# Design review: a nanobody against a DUF937 domain-containing protein

The target was a DUF937 domain-containing protein from Alcaligenaceae, possibly a single domain of it.

Target sequence: MTMSLLNSVLSRAASVVLGKDQKEQATLLTAFLQAVNQYPGGINGLLEAFKQGGLGAVVQSWMSQGENLPIAPAQLQQVLGHSMVDDLVSKTGLNQDSVLNHLSSLLPVVVDKIFSQNNNTVNDSGQVDMSQVMSTVFAMLTKK

Starting nanobody, numbered sequentially along the chain: EVQLVESGGGLVQAGGSLRLSCVASGIGANLDFAAWYRQPPGNERDWVATIAGPVTLYADSVKGRFTVSRDNAKNTLYLQMNSLEPEDTATYYCWDLERDIWGQGTLVTVSS

Structure prediction before any mutation:
Amino acid sequence: MTMSLLNSVLSRAASVVLGKDQKEQATLLTAFLQAVNQYPGGINGLLEAFKQGGLGAVVQSWMSQGENLPIAPAQLQQVLGHSMVDDLVSKTGLNQDSVLNHLSSLLPVVVDKIFSQNNNTVNDSGQVDMSQVMSTVFAMLTKK
Amino acid sequence: EVQLVESGGGLVQAGGSLRLSCVASGIGANLDFAAWYRQPPGNERDWVATIAGPVTLYADSVKGRFTVSRDNAKNTLYLQMNSLEPEDTATYYCWDLERDIWGQGTLVTVSS
């Protein structure tokens, strides 16, 4: 490989701020935000499903100041159910394990951002104001 | 390096249509992960739409009226804007999410 070709490859790689995992996370996050606003009761309905699944303390930690408690992929699968996970698989082209692993990492941060921005991010119907969320959430992905 | 150039803005009457283009050029250019934003006069830049691989998402204010599409052969992202309203008046910007770069914008003015 010539020095010129090697330098070209290195220059191209250095200009990209999203790697493979961040691209998968961006795709999944976009599909998930769609799905949240279609969920019965919106984000509030989804969070209630977590509380009914015994994860109330976990969800509350995401909405409050302090450290976010983790959620395991299996716990996430149990609450979301096969229907929602299958929908995300179909929309994103990611396999089920990737969907669940990425969501377990992203969900605490996403919920934190939705409820920490201001009081108007979520309306009375549980619908997330995507204009307020998208700029902040996607900016996080570009910062690594 | 990659550069983004928006075009297609102009003056249009309410109810009309425009198609904006964002052309990406340079080594490694693509728009697989990109977004449209707009800045109304005197206001902050607002999100309009995102394309992230196979998935698209729209702001509620434009859903059903605006469509994002991509021509990978031309490295071009399009925003088809139908049923335009005076509230759509803004400078429209293309954002390459993968490289965190912006174009310089194209002005859309919608008159009553």
């Amino acid at each position: 490989m010539t020095m010129s070709l090697l330098n070209s490859v290195l220059s191209r790689a250095a200009s990209v701020v999203l790697g493979k995992d961040q691209k998968e996370q961006a795709t999944l996050l976009t599909a998930f935000l769609q799905a949240v606003n279609q969920y019965p009761g919106g984000i509030n309905g989804l969070l209630e499903a977590f509380k009914q699944g015994g994860l109330g303390a976990v969800v509350q930690s995401w909405m409050s100041q302090g450290e976010n408690l983790p959620i395991a992929p299996a716990q996430l699968q149990q609450v979301l159910g096969h229907s929602m996970v299958d929908d995300l698989v179909s929309k994103t082209g990611l396999n089920q394990d990737s969907v669940l692993n990425h969501l377990s990492s992203l969900l605490p941060v996403v919920v934190d951002k939705i409820f920490s921005q201001n009081n108007n991010t979520v309306n009375d119907s549980g619908q997330v104001d995507m204009s307020q969320v998208m700029s902040t959430v996607f900016a996080m992905l570009t910062k690594k | 390096e990659v550069q983004l150039v928006e075009s297609g803005g102009g003056l249009v009457q309410a109810g009309g249509s425009l198609r904006l283009s964002c052309v990406a050029s340079g080594i490694g250019a693509n728009l697989d992960f990109a977004a449209w934003y707009r800045q109304p006069p005197g206001n902050e830049r607002d999100w309009v739409a995102t394309i992230a691989g196979p998935v698209t998402l729209y702001a509620d204010s434009v859903k059903g009226r605006f469509t994002v599409s991509r021509d990978n052969a031309k490295n071009t992202l399009y925003l088809q804007m139908n049923s335009l309203e005076p509230e759509d008046t803004a400078t429209y910007y293309c954002w390459d999410l993968e490289r965190d770069i912006w174009g310089q914008g194209t002005l859309v003015t919608v008159s009553s």

All structures and binding outcomes here were computed, and none was measured.

## Step 1: F33K and G53M

Pairing F33K in CDR1 with G53M in CDR2 was strongly disfavored by the calculation. The binder's Phe33 had rested against target Lys23 and Ala26, while Gly53 only grazed target Thr27. The variant could not be placed reliably, perhaps because a charged, flexible chain replaced a ring suited to nonpolar packing. The starting design remained the template.

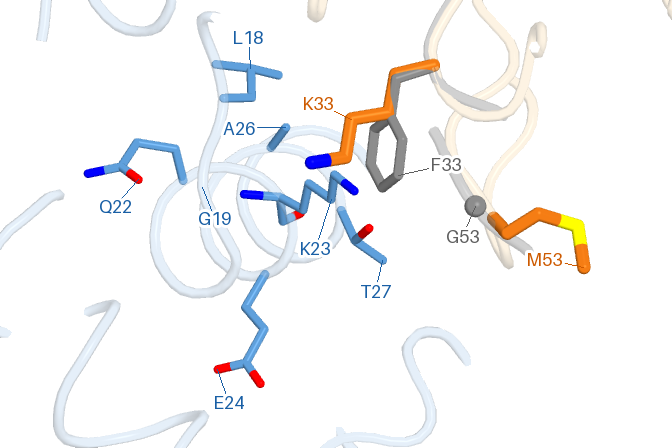
F33K and G53M overlaid on the template's pose near target Lys23, Ala26 and Thr27, with old side chains gray, new ones orange and target residues blue. In every panel, a dashed line is a polar contact in that particular model; only those that persist from model to model count as bonds in the text.

## Step 2: I27L and G53L

With I27L in CDR1 and G53L in CDR2, predicted affinity was essentially unchanged, and neither was kept. Binder position 27 made no lasting contact in either form. Leu53 formed a backbone hydrogen bond to target Thr27, but the neighboring Pro54 stopped packing there, possibly an even trade.

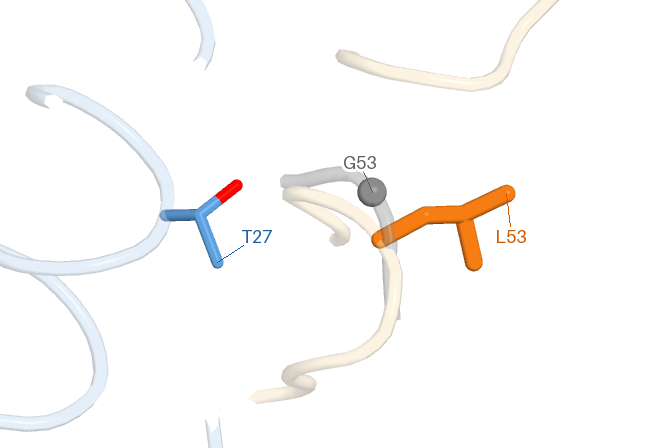
G53L beside target Thr27.

## Step 3: G28N and P54H

The variant carrying G28N in CDR1 and P54H in CDR2 scored far below the template. Binder position 28 had no stable contact before or after. Pro54 had lain against target Thr27 and Thr92, and histidine held neither, suggesting that the larger ring fitted poorly.

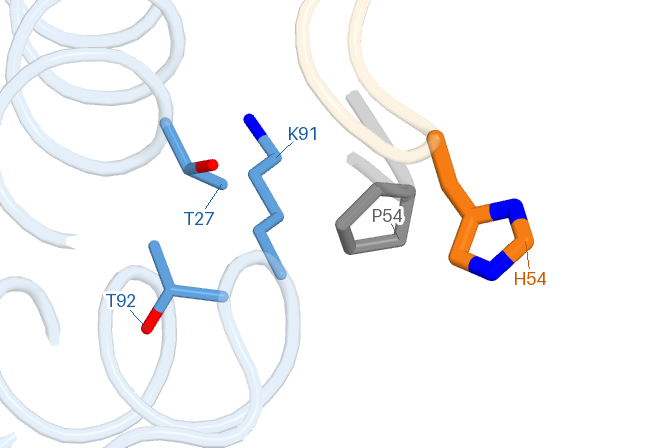
P54H with target Thr27, Lys91 and Thr92.

## Step 4: F33W and R99N

Predicted affinity decreased sharply with F33W in CDR1 and R99N in CDR3. No dependable binding pose emerged. The binder's Arg99 had only skimmed target Ser15 to Val17, so the likelier cause was tryptophan's bulk where Phe33 had met target Lys23 and Ala26.

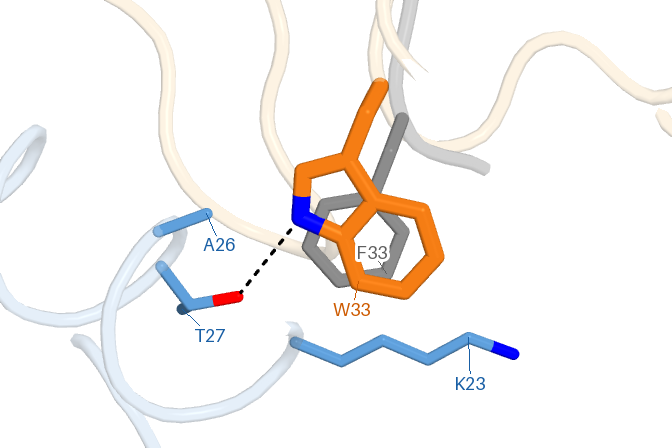
F33W with target Lys23, Ala26 and Thr27.

## Step 5: G28N and G53N

Together, G28N in CDR1 and G53N in CDR2 were favored by the calculation, and both entered the template. The binder's Asn28 found no steady partner, while Asn53 made a backbone hydrogen bond to target Thr27. Binder Ala52 and Arg99 gained packing on target Ala26 and Val16, although some packing on target Thr27, Phe138 and Thr142 was lost. Leu53 had made the same kind of bond without benefit, so that bond alone did not explain the gain.

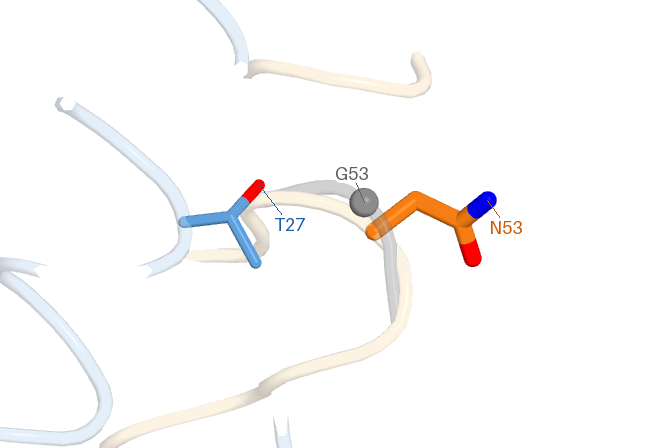
G53N beside target Thr27.

## Step 6: F33D and P54S

F33D in CDR1 with P54S in CDR2 was far inferior by the score. The binder's Phe33 had covered target Lys23 and Ala26, and Pro54 had touched target Thr92, but the variant's placement was uncertain. Aspartate could in principle pair with lysine, yet apparently did not substitute for the ring's packing.

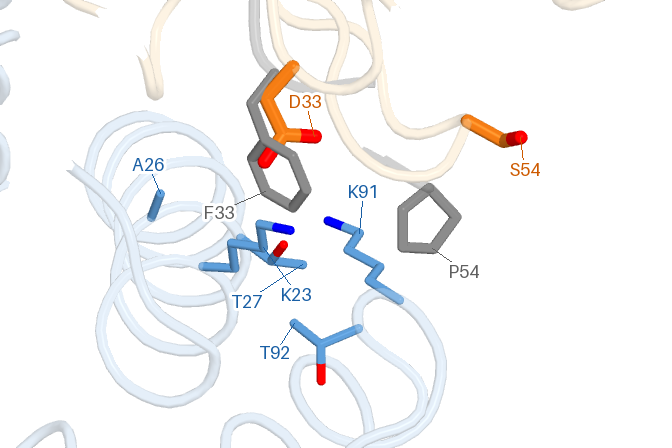
F33D and P54S overlaid on the template's pose near target Lys23, Ala26 and Thr92.

## Step 7: A52Y and L57P

The CDR2 mutations A52Y and L57P gave much lower predicted affinity. The binder's Ala52 had packed against target Ala26 and made a backbone hydrogen bond to Thr27, while binder Leu57 had contacted target Thr30, Gln34 and Met134. No credible pose remained. Tyrosine may have crowded a tight spot, or proline may have distorted the backbone.

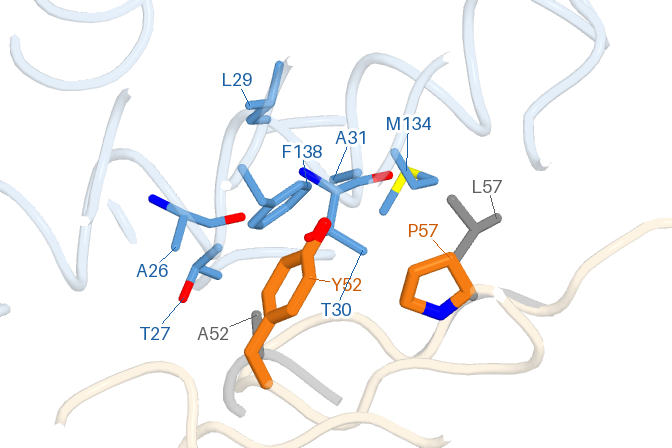
A52Y and L57P overlaid on the template's pose near target Ala26, Thr27, Thr30 and Met134.

## Step 8: L57V and D100N

Combining L57V in CDR2 with D100N in CDR3 decreased predicted affinity. The shorter Val57 still reached target Thr30 and Gln34 but missed Met134, and Asn100 lost the aspartate's contact with target Thr142. The packing gained in step 5 also disappeared, so a sparser interface probably accounted for the decline.

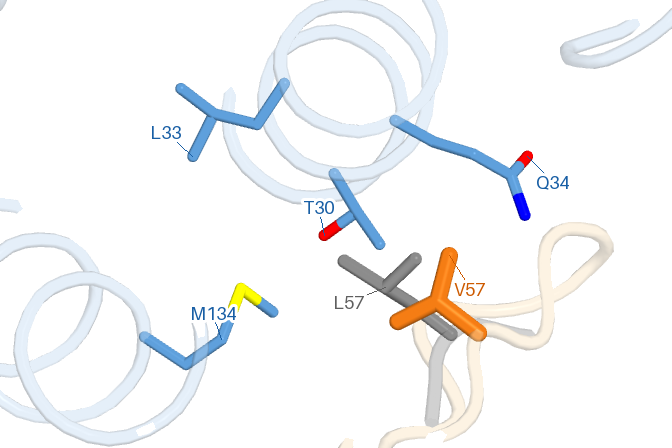
L57V with target Thr30, Leu33, Gln34 and Met134.

## Step 9: F33Y and T50I

The calculation heavily disfavored F33Y in CDR1 combined with T50I in CDR2. In the template, Phe33 met target Lys23 and Ala26, and Thr50 met target Met134. The variant had no well-defined pose. Both mutations added a little bulk, and either might have exceeded the available room.

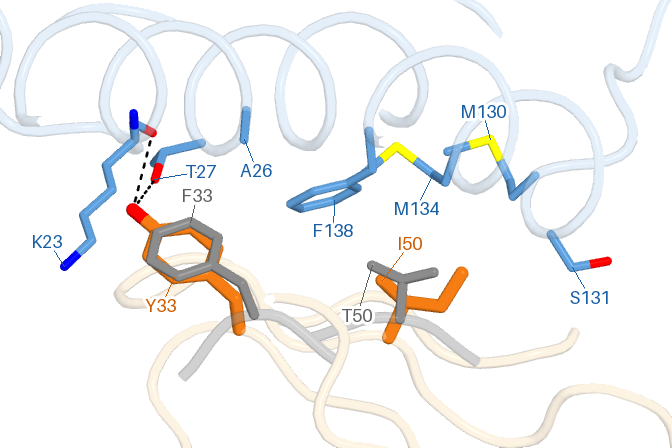
F33Y and T50I with target Lys23, Ala26, Met134 and Phe138.

## Step 10: T50N and L57K

With T50N and L57K, both in CDR2, the design scored far below the template. Both original residues had leaned on target Met134, and Leu57 also on target Thr30 and Gln34. The variant could not be positioned with confidence, plausibly because an amide and a charge suited the nonpolar methionine poorly.

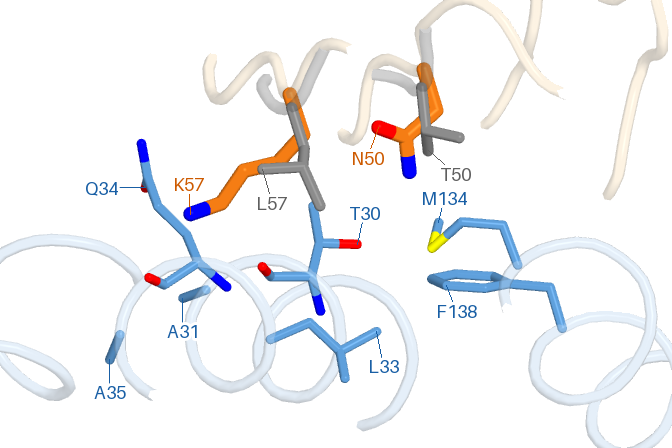
T50N and L57K overlaid on the template's pose near target Thr30, Gln34 and Met134.

## Step 11: P54S and L97Y

Predicted affinity increased with P54S in CDR2 and L97Y in CDR3, and this variant became the template. Tyr97 kept the leucine's contact with target Phe138 and added Leu18, suggesting that the ring bridged two hydrophobic residues. Ser54 gave up target Thr92 and only brushed Lys91.

Elsewhere, binder Tyr37 left target Ser135 and joined binder Thr50 against target Phe138. Binder Thr56 gained a backbone hydrogen bond to target Gln34, while binder Ala52 lost its bond to target Thr27. Neither mutation's share of the gain was isolated.

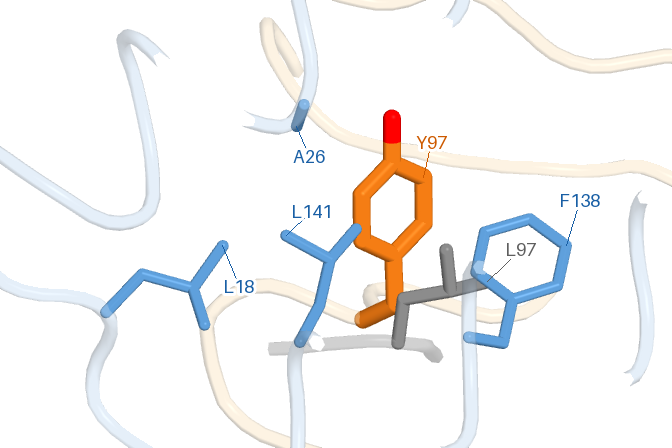
L97Y with target Leu18, Ala26, Phe138 and Leu141.

## Step 12: N53G and Y97E

N53G in CDR2 plus Y97E in CDR3 proved far inferior by the score. The binder's Asn53 had been only lightly touching target Thr27, whereas Tyr97 spanned target Leu18 and Phe138. No reliable pose was found. Since the starting design had tolerated Gly53, a carboxylate facing hydrophobic residues was the likelier problem.

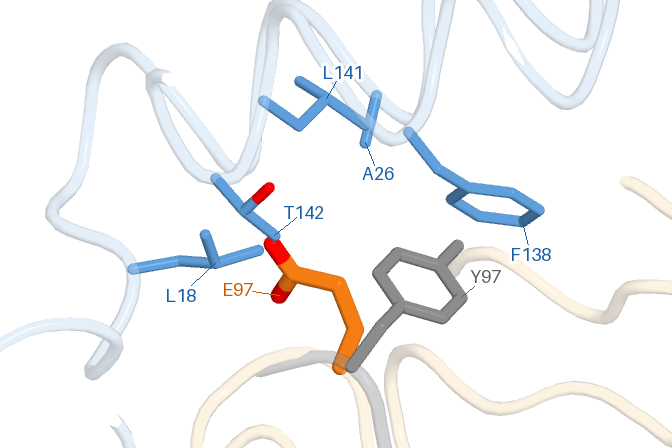
Y97E overlaid on the template's pose near target Leu18 and Phe138.

## Step 13: F33Y and Y97R

After F33Y in CDR1 and Y97R in CDR3, predicted affinity was much lower. The variant's orientation was unresolved. Arginine may have been unwelcome against target Leu18 and Phe138, but F33Y, beside target Lys23 and Ala26, had also accompanied the drop in step 9, so either could have been responsible.

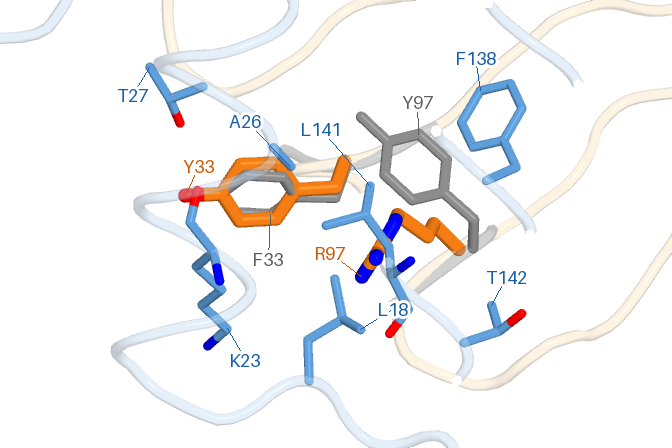
F33Y and Y97R overlaid on the template's pose near target Leu18, Lys23, Ala26 and Phe138.

## Step 14: F33R and T56N

F33R in CDR1 and T56N in CDR2 were strongly disfavored by the calculation. The variant yielded no trustworthy complex. The binder's Thr56 had bonded to target Gln34 through its backbone, which asparagine could also supply, so suspicion fell on removing the ring from target Lys23 and Ala26.

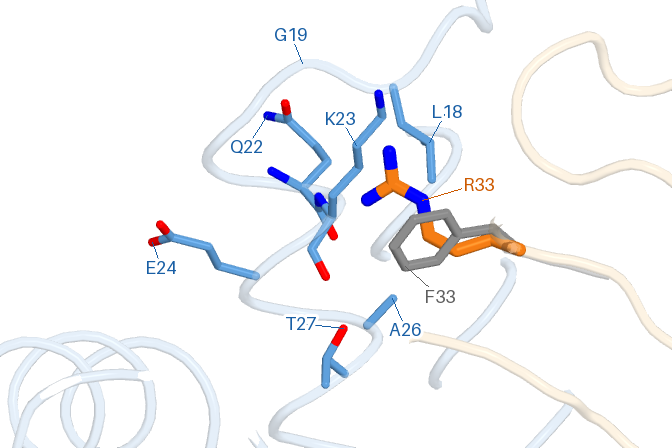
F33R overlaid on the template's pose near target Leu18, Lys23 and Ala26.

## Step 15: L57F and D100K

The design with L57F in CDR2 and D100K in CDR3 scored above the template and replaced it. Phe57 retained target Met130 and Met134 and exchanged Leu33 and Gln34 for Thr30 and Val133, a largely nonpolar setting suited to a ring. Lys100 lost the aspartate's salt bridge to target Lys144 and merely grazed Ala14 and Val16.

The pose also shifted. Binder Asp32 formed a salt bridge with target Lys23, and binder Phe33 reached target Met134 and Phe138, while binder Tyr37, Trp47 and Thr50 lost some packing on that pair. The gain may have owed as much to this rearrangement as to either new side chain.

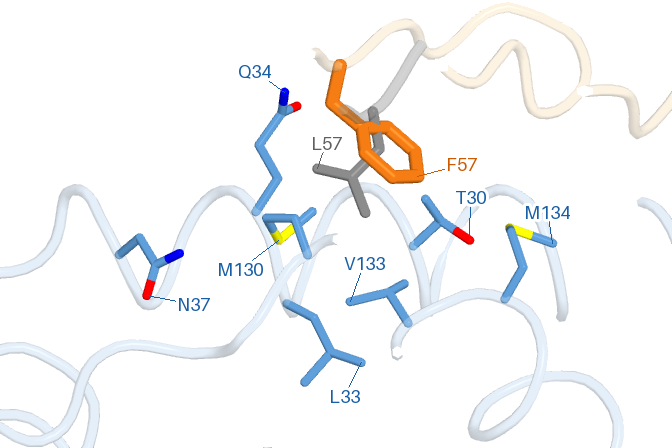
L57F with target Thr30, Met130, Val133 and Met134.

## Step 16: D32E and E98F

D32E in CDR1 with E98F in CDR3 gave lower predicted affinity, and the template stood. Glu32 preserved the salt bridge to target Lys23. The binder's Glu98 had also paired with that lysine, hydrogen-bonded to the backbone of target Val16 and Leu18, and packed on Val17 and Phe138. Phe98 offered only packing, against target Leu18, Ala26, Phe138 and Thr142. The pose moved, shedding contacts with target Met130 and Met134. The new packing apparently could not make up for these losses.

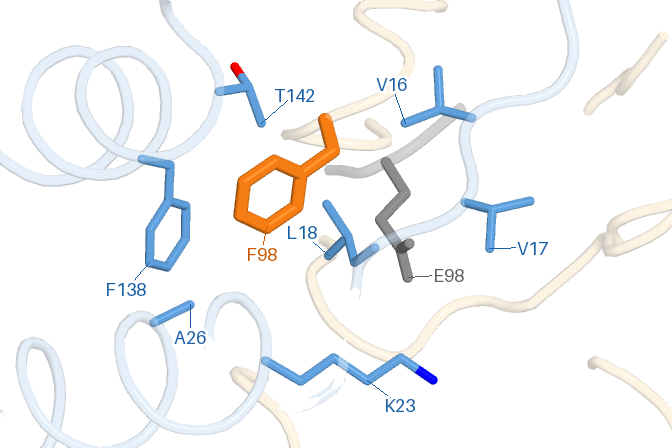
E98F with target Val16, Val17, Leu18, Lys23 and Phe138.

## The final design and what the predictions favored

The best design came from step 15 and scored far above the start, with a confidently predicted interface. It carried G28N, G53N, P54S, L57F, L97Y and D100K.

Final sequence: EVQLVESGGGLVQAGGSLRLSCVASGINANLDFAAWYRQPPGNERDWVATIANSVTFYADSVKGRFTVSRDNAKNTLYLQMNSLEPEDTATYYCWDYERKIWGQGTLVTVSS

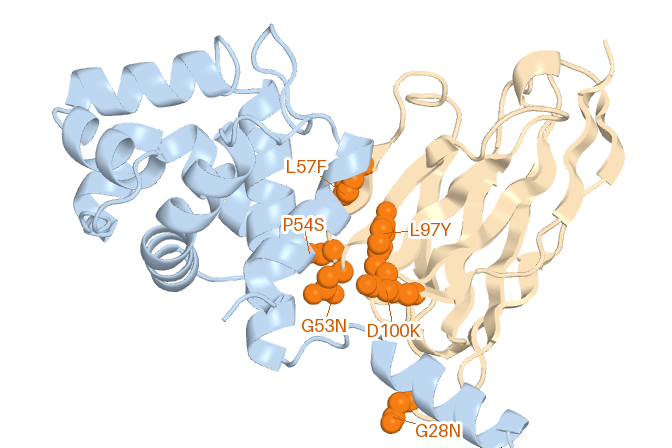
The final complex, with the target pale blue, the binder pale orange and side chains that differ from the start as orange spheres.

The predictions favored aromatic side chains against the target's hydrophobic surface. Binder Phe33, Phe57 and Tyr97 converged on target Met134, with Phe33 and Tyr97 also covering target Phe138, and framework Trp47 joining Phe57 at target Met130. Small residues at binder positions 50, 52 and 55 completed the packing around target Thr30 and Met134.

Around this core, the favored design was polar. Its acidic Asp32 and Glu98 paired with target Lys23, and Glu98 also held the backbone of the target's Val16 to Leu18 loop. Binder Asn53, Ser54 and Thr56 hydrogen-bonded to target Thr27, Lys91 and Gln34, respectively.

Because mutations came in pairs, preferences at single positions remained inferences. The predictions argued most consistently against replacing the binder's Phe33, even with another aromatic. They also disfavored variants with isoleucine or asparagine at binder position 50, tyrosine at 52, histidine at 54, valine, proline or lysine at 57, a charge at 97, or phenylalanine in place of Glu98.